# Antibody Fv variants against a Bacteroidota DUF1573 domain-containing protein

Target: MKTNINTFLKDPLGFTKGIFCFKKVLSYLLCLTFASTFSQAKMEIKDAKKSFGMVKKGEVVKLDYDFTNTGTEPLLITDVEVSCSCTTVDFPKQPIAPGQSAKVIVSFDTKTVYDRQDRVVLVKSNDPKSPAKIRYKGIVLRK

Starting heavy (HC) and light (LC) variable domains, each numbered sequentially: VH: QVQLVQSGAEVKKPGASVKVSCKASGYTLGSYPISWVRQAPGQGLEWMGVILSPLYTKYAQKLQGRVTMTTDTSTSTAYMELRSLRSDDTAVYYCARRRNSGLDVWGQGTTVTVSS VL: DIQMTQSPSSLSASVGDRVTITCRASEDILFGLSWYQQKPGKAPKLLIYAASQLHTGVPSRFSGSGSGTDFTLTISSLQPEDFATYYCQQYLKNATFGQGTKLEIK

The two are predicted to dock like this:
Amino acid sequence: MKTNINTFLKDPLGFTKGIFCFKKVLSYLLCLTFASTFSQAKMEIKDAKKSFGMVKKGEVVKLDYDFTNTGTEPLLITDVEVSCSCTTVDFPKQPIAPGQSAKVIVSFDTKTVYDRQDRVVLVKSNDPKSPAKIRYKGIVLRK
Amino acid sequence: QVQLVQSGAEVKKPGASVKVSCKASGYTLGSYPISWVRQAPGQGLEWMGVILSPLYTKYAQKLQGRVTMTTDTSTSTAYMELRSLRSDDTAVYYCARRRNSGLDVWGQGTTVTVSS
Amino acid sequence: DIQMTQSPSSLSASVGDRVTITCRASEDILFGLSWYQQKPGKAPKLLIYAASQLHTGVPSRFSGSGSGTDFTLTISSLQPEDFATYYCQQYLKNATFGQGTKLEIK
Repeated sequence: MKTNINTFLKDPLGFTKGIFCFKKVLSYLLCLTFASTFSQAKMEIKDAKKSFGMVKKGEVVKLDYDFTNTGTEPLLITDVEVSCSCTTVDFPKQPIAPGQSAKVIVSFDTKTVYDRQDRVVLVKSNDPKSPAKIRYKGIVLRK
Repeated sequence: QVQLVQSGAEVKKPGASVKVSCKASGYTLGSYPISWVRQAPGQGLEWMGVILSPLYTKYAQKLQGRVTMTTDTSTSTAYMELRSLRSDDTAVYYCARRRNSGLDVWGQGTTVTVSS
Repeated sequence: DIQMTQSPSSLSASVGDRVTITCRASEDILFGLSWYQQKPGKAPKLLIYAASQLHTGVPSRFSGSGSGTDFTLTISSLQPEDFATYYCQQYLKNATFGQGTKLEIK
């Protein structure tokens, strides 16, 4: 896998040397005019912050976090970090190919918590910007 | 029942290399990352790096270029090799499993002494 | 690198005392902090992960608090077996240990 392209979009001749495009040369834009890109995995999360509203204590809340590998190298999720034992996370163990999508599933057991909840899960990967943050919030009603 | 058992103490000369082994039992090596941590005499803990697989290995910047971490799943053994040894590499070297946001299982430590 | 600074570097206390050790990160690490106990000649043992979550089997006299950059380990009533060196570790980006706090008998 190569150090290449991430931006949109550009040229036969490379980067800052990429040909500037006016409208009458727009058809050549695809050939040249992209910035230099680095080979990397990139975890792009669709909706990183979710609300589960109100639930009764004892319920298990499940939240799906969809993501796409928008990078040029396989994306490997290596670990997740949770703020309490009340949170478990199911994530793909296999690398996600460039352009492919998958999901991280958070299970929040409300048996031992109550009132306002606002929690972060950190998703570690080979993305240079790792860790990624996903977040959920809501209210756990007392009995 | 989960254990990490490390290879024995080593005495090395400056410029040599050392390769410490860490045999895992009671779980599948590669299911959780292995971190390597060292401690010089009378000093604190120093994180050296972490390995999950050939696709995920990270080293402390200070050691980049001198350290290699590998795993052999057929023998359930992790390895840390430190090259171009100096006297200030004298330390106890630990392997530790990372699970549930912590280093929950540690090897017994391997003393490496670097002296001329 | 994220730097971790522990205070104090050493501390003398008596059995039964309440002991507080602090750890400060050079940048925001959220909840990404763990605490370890180490006795001479032994490997460290995990006490607390995620700043405040007690590891299985650790006595309830140990507790952790804080988030962001400032974190505290508290031992509510010191026992003879608690005399040891304590380390914090950030694990948000790679990992970094604090320099340690040696807890000695007064």

All structures and binding outcomes here are predicted from modeled complexes, not measured.

## HC Tyr56 to Gly, LC Ala50 to Ile, LC Tyr91 to Phe

HC Tyr56 rests on target Thr78 and LC Ala50 on target Ser83. LC Tyr91 packs against target Glu81, and its backbone hydrogen-bonds to target Lys124. The predicted loss is large. No reliable pose emerges, leaving the cause open.

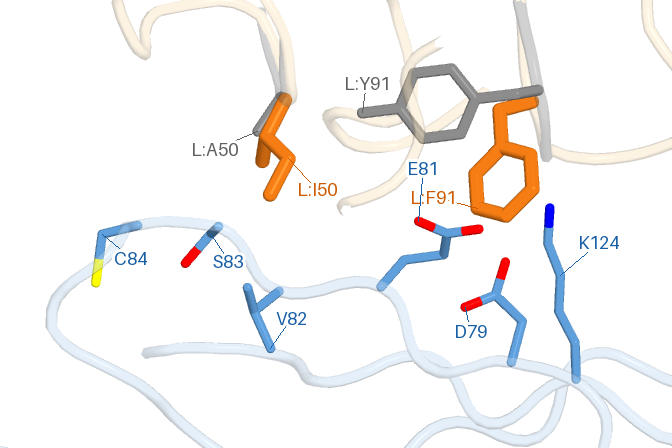
LC Tyr91 to Phe and Ala50 to Ile, overlaid on the earlier pose near target Glu81, Ser83 and Lys124, with old side chains gray, new ones orange and target residues blue. Throughout, dashed lines are the polar contacts of just the one model drawn; the text goes by what most predictions agree on, which may be fewer bonds.

## HC Leu55 to Glu, HC Tyr56 to Lys, LC Tyr49 to His

HC Leu55 grazes target Leu76, HC Tyr56 covers target Thr78, and framework LC Tyr49 brushes target Ser85. Predicted affinity is far lower. The pose is uncertain, but two charges may suit the uncharged Leu76 and Thr78 patch poorly.

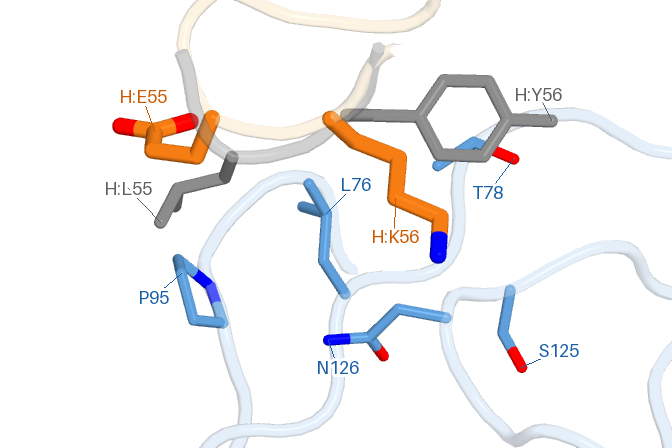
HC Tyr56 to Lys and Leu55 to Glu, overlaid on the earlier pose near target Leu76 and Thr78.

## HC Tyr56 to Phe, LC Phe31 to Leu

HC Tyr56 meets target Thr78, while LC Phe31 spans target Glu81, Val82, Ser83, Val120 and Leu122. The pair is predicted to be strongly deleterious. No dependable pose results; leucine may be unable to fill the ring's broad footprint.

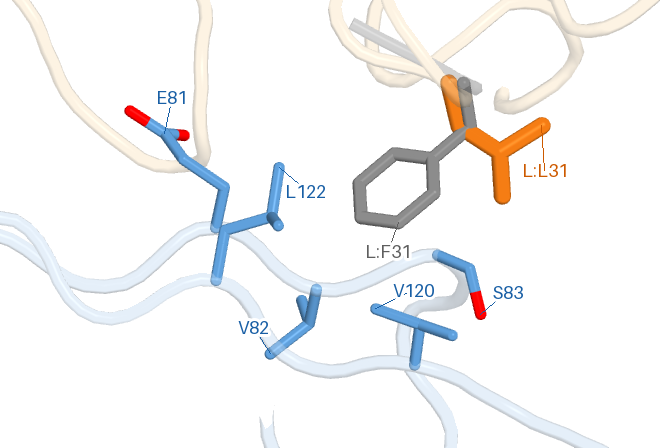
LC Phe31 to Leu, overlaid on the earlier pose among target Glu81, Val120 and Leu122.

## HC Leu52 to Met, HC Arg98 to Gly, LC Tyr91 to Phe

HC Leu52 touches target Thr78. HC Arg98 forms salt bridges with target Asp79 and Glu81, close to the like-charged Lys124, and LC Tyr91 also lies against Glu81. The variant gives a large predicted loss.

HC Met52 additionally reaches target Leu76, but the pose shifts: LC Phe91 leaves Glu81 and LC Ala50 leaves target Ser83. HC Gly98 makes no stable contact, and the missing salt bridges probably contribute.

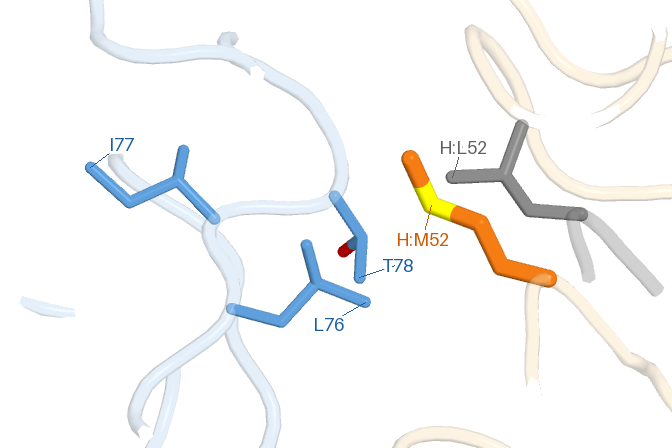
HC Leu52 to Met beside target Leu76, Ile77 and Thr78.

## HC Tyr56 to Asn, HC Arg98 to Asp, LC Tyr91 to Gly

The original residues engage target Thr78, the Asp79 and Glu81 pair, and Glu81 and Lys124, respectively. Predicted affinity falls steeply. The model settles on no clear pose, plausibly because two rings vanish and an acid now faces two target acids.

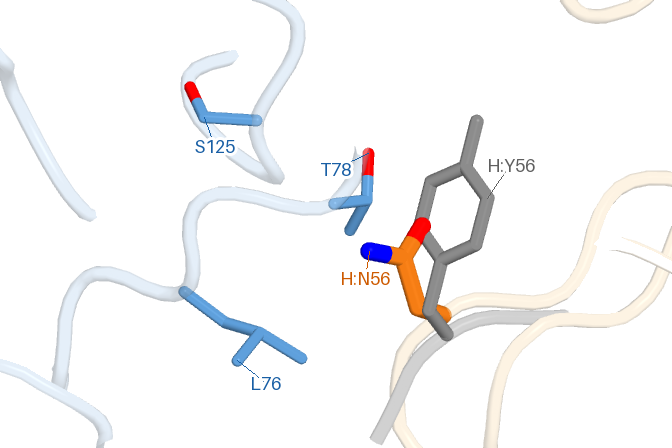
HC Tyr56 to Asn, overlaid on the earlier pose near target Leu76 and Thr78.

## HC Ile34 to Leu, LC Leu30 to Glu, LC Leu92 to Phe

HC Ile34 has no stable target contact. LC Leu30 leans on target Leu122 and Lys133, and LC Leu92 on target Pro131. These replacements are predicted to be beneficial, and the variant becomes the running best.

LC Glu30 forms a salt bridge with Lys133, LC Phe92 covers both Leu122 and Pro131, and LC Lys93 now meets Pro131. HC Leu34 stays off the target. Adding a charge pair while keeping Leu122 covered may explain the result, though no replacement is isolated.

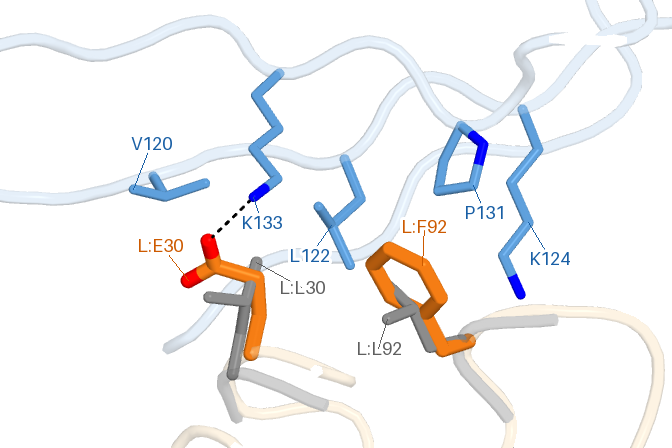
LC Leu92 to Phe and Leu30 to Glu with target Leu122, Pro131 and Lys133.

## HC Arg98 to Leu, LC Phe31 to Trp, LC Lys93 to Ser

HC Arg98 pairs with target Asp79 and Glu81, LC Phe31 lies across target Glu81 to Ser83, Val120 and Leu122, and LC Lys93 touches target Pro131. A large predicted loss follows. The pose is unresolved, but leucine cannot form salt bridges, and tryptophan may be too bulky.

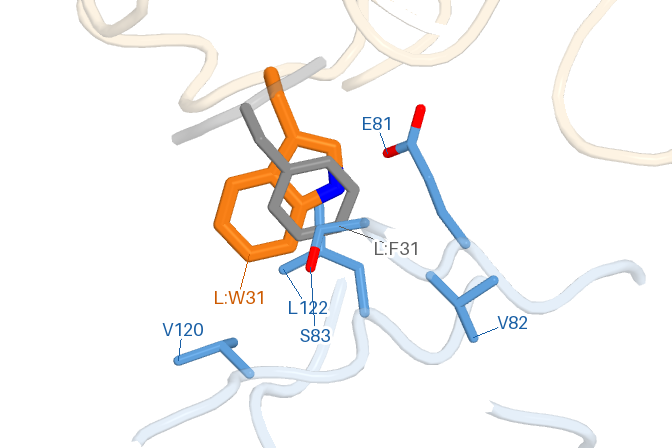
LC Phe31 to Trp among target Glu81, Ser83, Val120 and Leu122.

## HC Pro54 to Asn, HC Arg98 to Lys

HC Pro54 has no lasting target contact, and HC Arg98 bridges target Asp79 and Glu81. Predicted affinity is higher, so both replacements join the running best.

HC Lys98 keeps both salt bridges and remains near target Lys124, while HC Asn54 makes no stable contact. Lysine appears to supply the needed charge, but the contacts do not explain the gain.

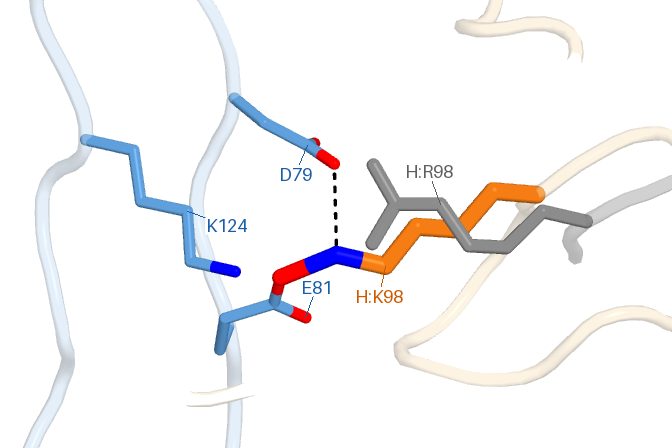
HC Arg98 to Lys with target Asp79, Glu81 and Lys124.

## HC Pro33 to Arg, LC Tyr91 to Phe

HC Pro33 skims target Thr78 and Asp79, and LC Tyr91 sits against target Glu81. The variant is predicted to be deleterious.

HC Arg33 forms a salt bridge with Asp79, and HC Lys98 moves away from target Lys124. However, the pose shifts and LC Phe91 again loses Glu81, which may outweigh the improved charge pairing.

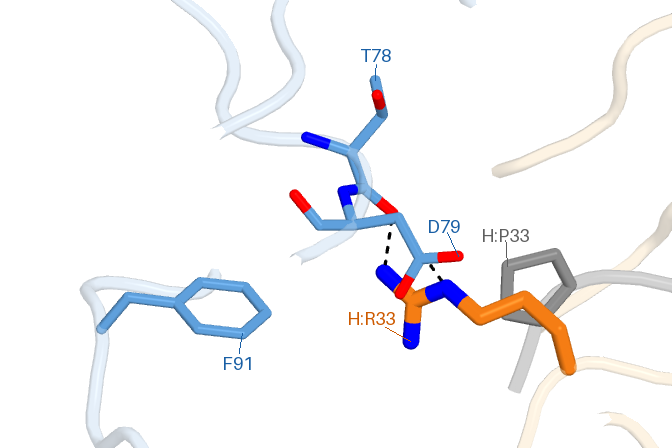
HC Pro33 to Arg beside target Thr78 and Asp79.

## HC Thr57 to Ile, HC Ser101 to Val, LC Tyr49 to Ile

HC Thr57 brushes target Met1 and Lys2, HC Ser101 hydrogen-bonds to target Glu81, and LC Tyr49 grazes target Ser85. Predicted affinity is much lower.

Neither isoleucine holds a target contact, and HC Val101 only packs against Glu81. Replacing a carboxylate's hydrogen-bond donor with a nonpolar group is a likely cost.

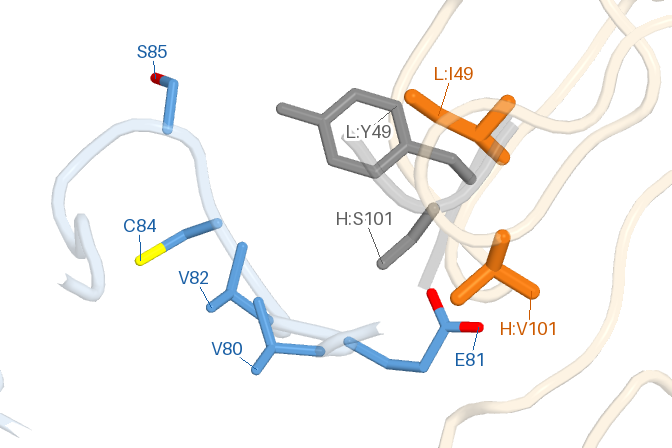
HC Ser101 to Val and LC Tyr49 to Ile near target Glu81 and Ser85.

## HC Leu52 to Phe, HC Tyr56 to Ser

HC Leu52 contacts target Thr78, and in the running best HC Tyr56 covers target Met1, Leu76 and Thr78. The pair is predicted to be neutral and is not kept.

HC Phe52 extends to target Asp79, HC Asn54 gains Leu76, and HC Lys98 moves off target Lys124, but HC Ser56 only skims Leu76 and Thr78. The new packing may offset the lost ring.

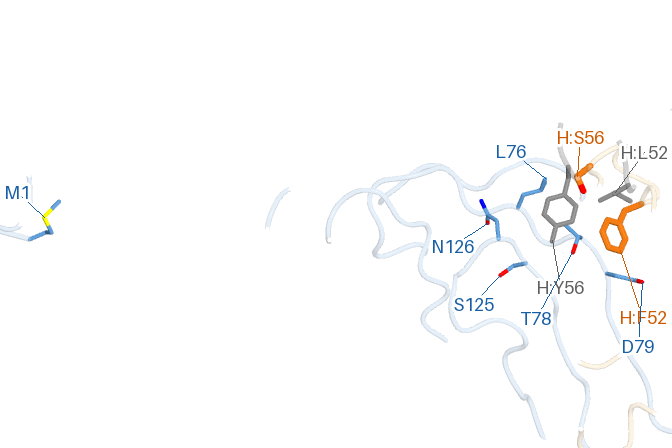
HC Tyr56 to Ser and Leu52 to Phe with target Leu76, Thr78 and Asp79.

## HC Tyr56 to Arg, HC Ser101 to Arg, LC Phe92 to Gly

HC Tyr56 covers target Met1, Leu76 and Thr78, HC Ser101 bonds to target Glu81, and LC Phe92 meets target Leu122, Pro131 and Lys133. Together the replacements are predicted to be highly deleterious. No trustworthy pose emerges; two rings are gone, and arginine may not fit the serine's space.

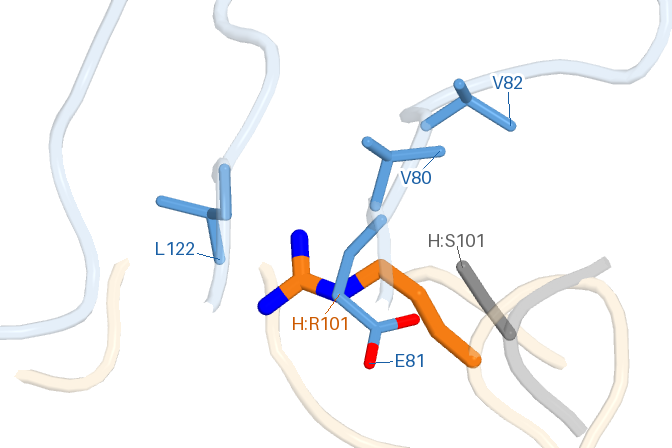
HC Ser101 to Arg, overlaid on the earlier pose near target Glu81 and Leu122.

## HC Tyr56 to Val, HC Lys58 to Gln, LC Lys93 to Thr

HC Tyr56 rests on target Met1, Leu76 and Thr78. HC Lys58 lightly touches target Thr3, as LC Lys93 does target Ser130 and Pro131. The result is a predicted loss.

The pose shifts, and the LC Thr93 backbone hydrogen-bonds to target Lys124. HC Gln58 loses contact and HC Val56 only grazes Leu76, so reduced packing may be responsible.

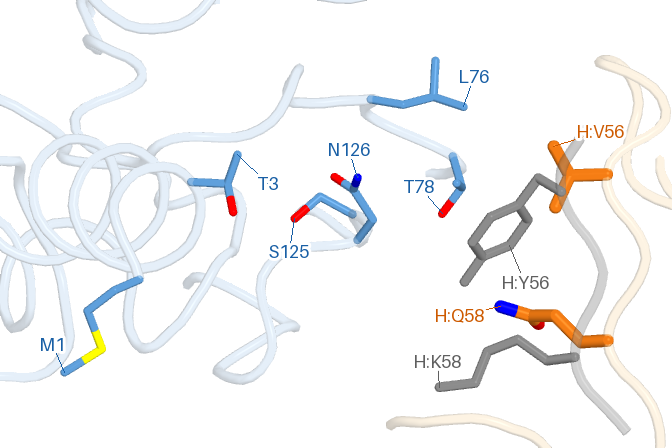
HC Tyr56 to Val and Lys58 to Gln near target Thr3, Leu76 and Thr78.

## HC Leu52 to Phe, LC Gly32 to Ala

HC Leu52 lies on target Thr78, and LC Gly32 has no stable target contact. A predicted gain makes this variant the running best.

HC Phe52 again covers Thr78 and target Asp79, HC Asn54 reaches target Leu76, and LC Ala32 brushes target Leu122. With HC Tyr56 retained, the extra packing probably adds to the interface, although the two replacements' contributions cannot be separated.

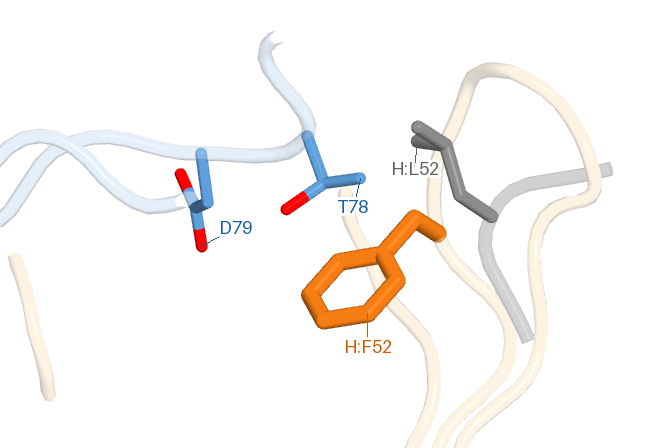
HC Leu52 to Phe against target Thr78 and Asp79.

## HC Tyr56 to Leu, LC Tyr91 to Asp

HC Tyr56 packs against target Leu76 and Thr78. LC Tyr91 contacts target Glu81 and, through its backbone, Lys124. Predicted affinity is lower.

LC Asp91 adds a salt bridge to Lys124 but sits near the target acids Asp79 and Glu81. HC Leu56 keeps only Leu76, which HC Asn54 loses. LC Glu30 gains target Leu122, while LC Phe92 leaves target Lys133. Repulsion and thinner packing probably outweigh the new bridge.

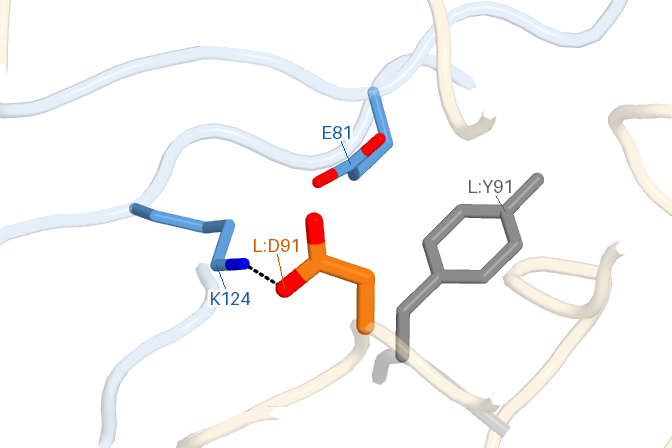
LC Tyr91 to Asp with target Glu81 and Lys124.

## What the predictions favor

The overall best design carries HC Leu34, Phe52, Asn54 and Lys98 with LC Glu30, Ala32 and Phe92. Its modeled interface is confident, and its predicted affinity is far higher than the starting design's.

Final sequences: VH: QVQLVQSGAEVKKPGASVKVSCKASGYTLGSYPLSWVRQAPGQGLEWMGVIFSNLYTKYAQKLQGRVTMTTDTSTSTAYMELRSLRSDDTAVYYCARKRNSGLDVWGQGTTVTVSS VL: DIQMTQSPSSLSASVGDRVTITCRASEDIEFALSWYQQKPGKAPKLLIYAASQLHTGVPSRFSGSGSGTDFTLTISSLQPEDFATYYCQQYFKNATFGQGTKLEIK

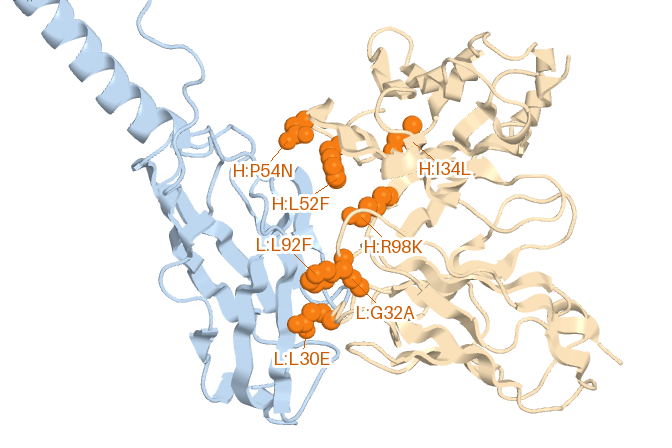
The final complex, with the target pale blue, the binder pale orange and side chains that differ from the start as orange spheres.

The predictions favor complementary charges and broad aromatic packing. The acidic target strand at Asp79 and Glu81 suits lysine or arginine at HC 98, a small hydrogen-bond donor at HC 101 and tyrosine at LC 91. Target Lys133 suits an acid at LC 30. Phenylalanines at LC 31 and 92 cover target Val120, Leu122 and Pro131, while HC Phe52, Asn54 and Tyr56 cover Leu76 and Thr78.

The predictions disfavor variants that remove the HC 98 charge or HC 101 hydroxyl, resize LC Phe31, replace LC Tyr91, or put acids near target Asp79 and Glu81. No variant lacking HC Tyr56 gives a predicted gain. Because every variant combines replacements, these preferences remain inferences.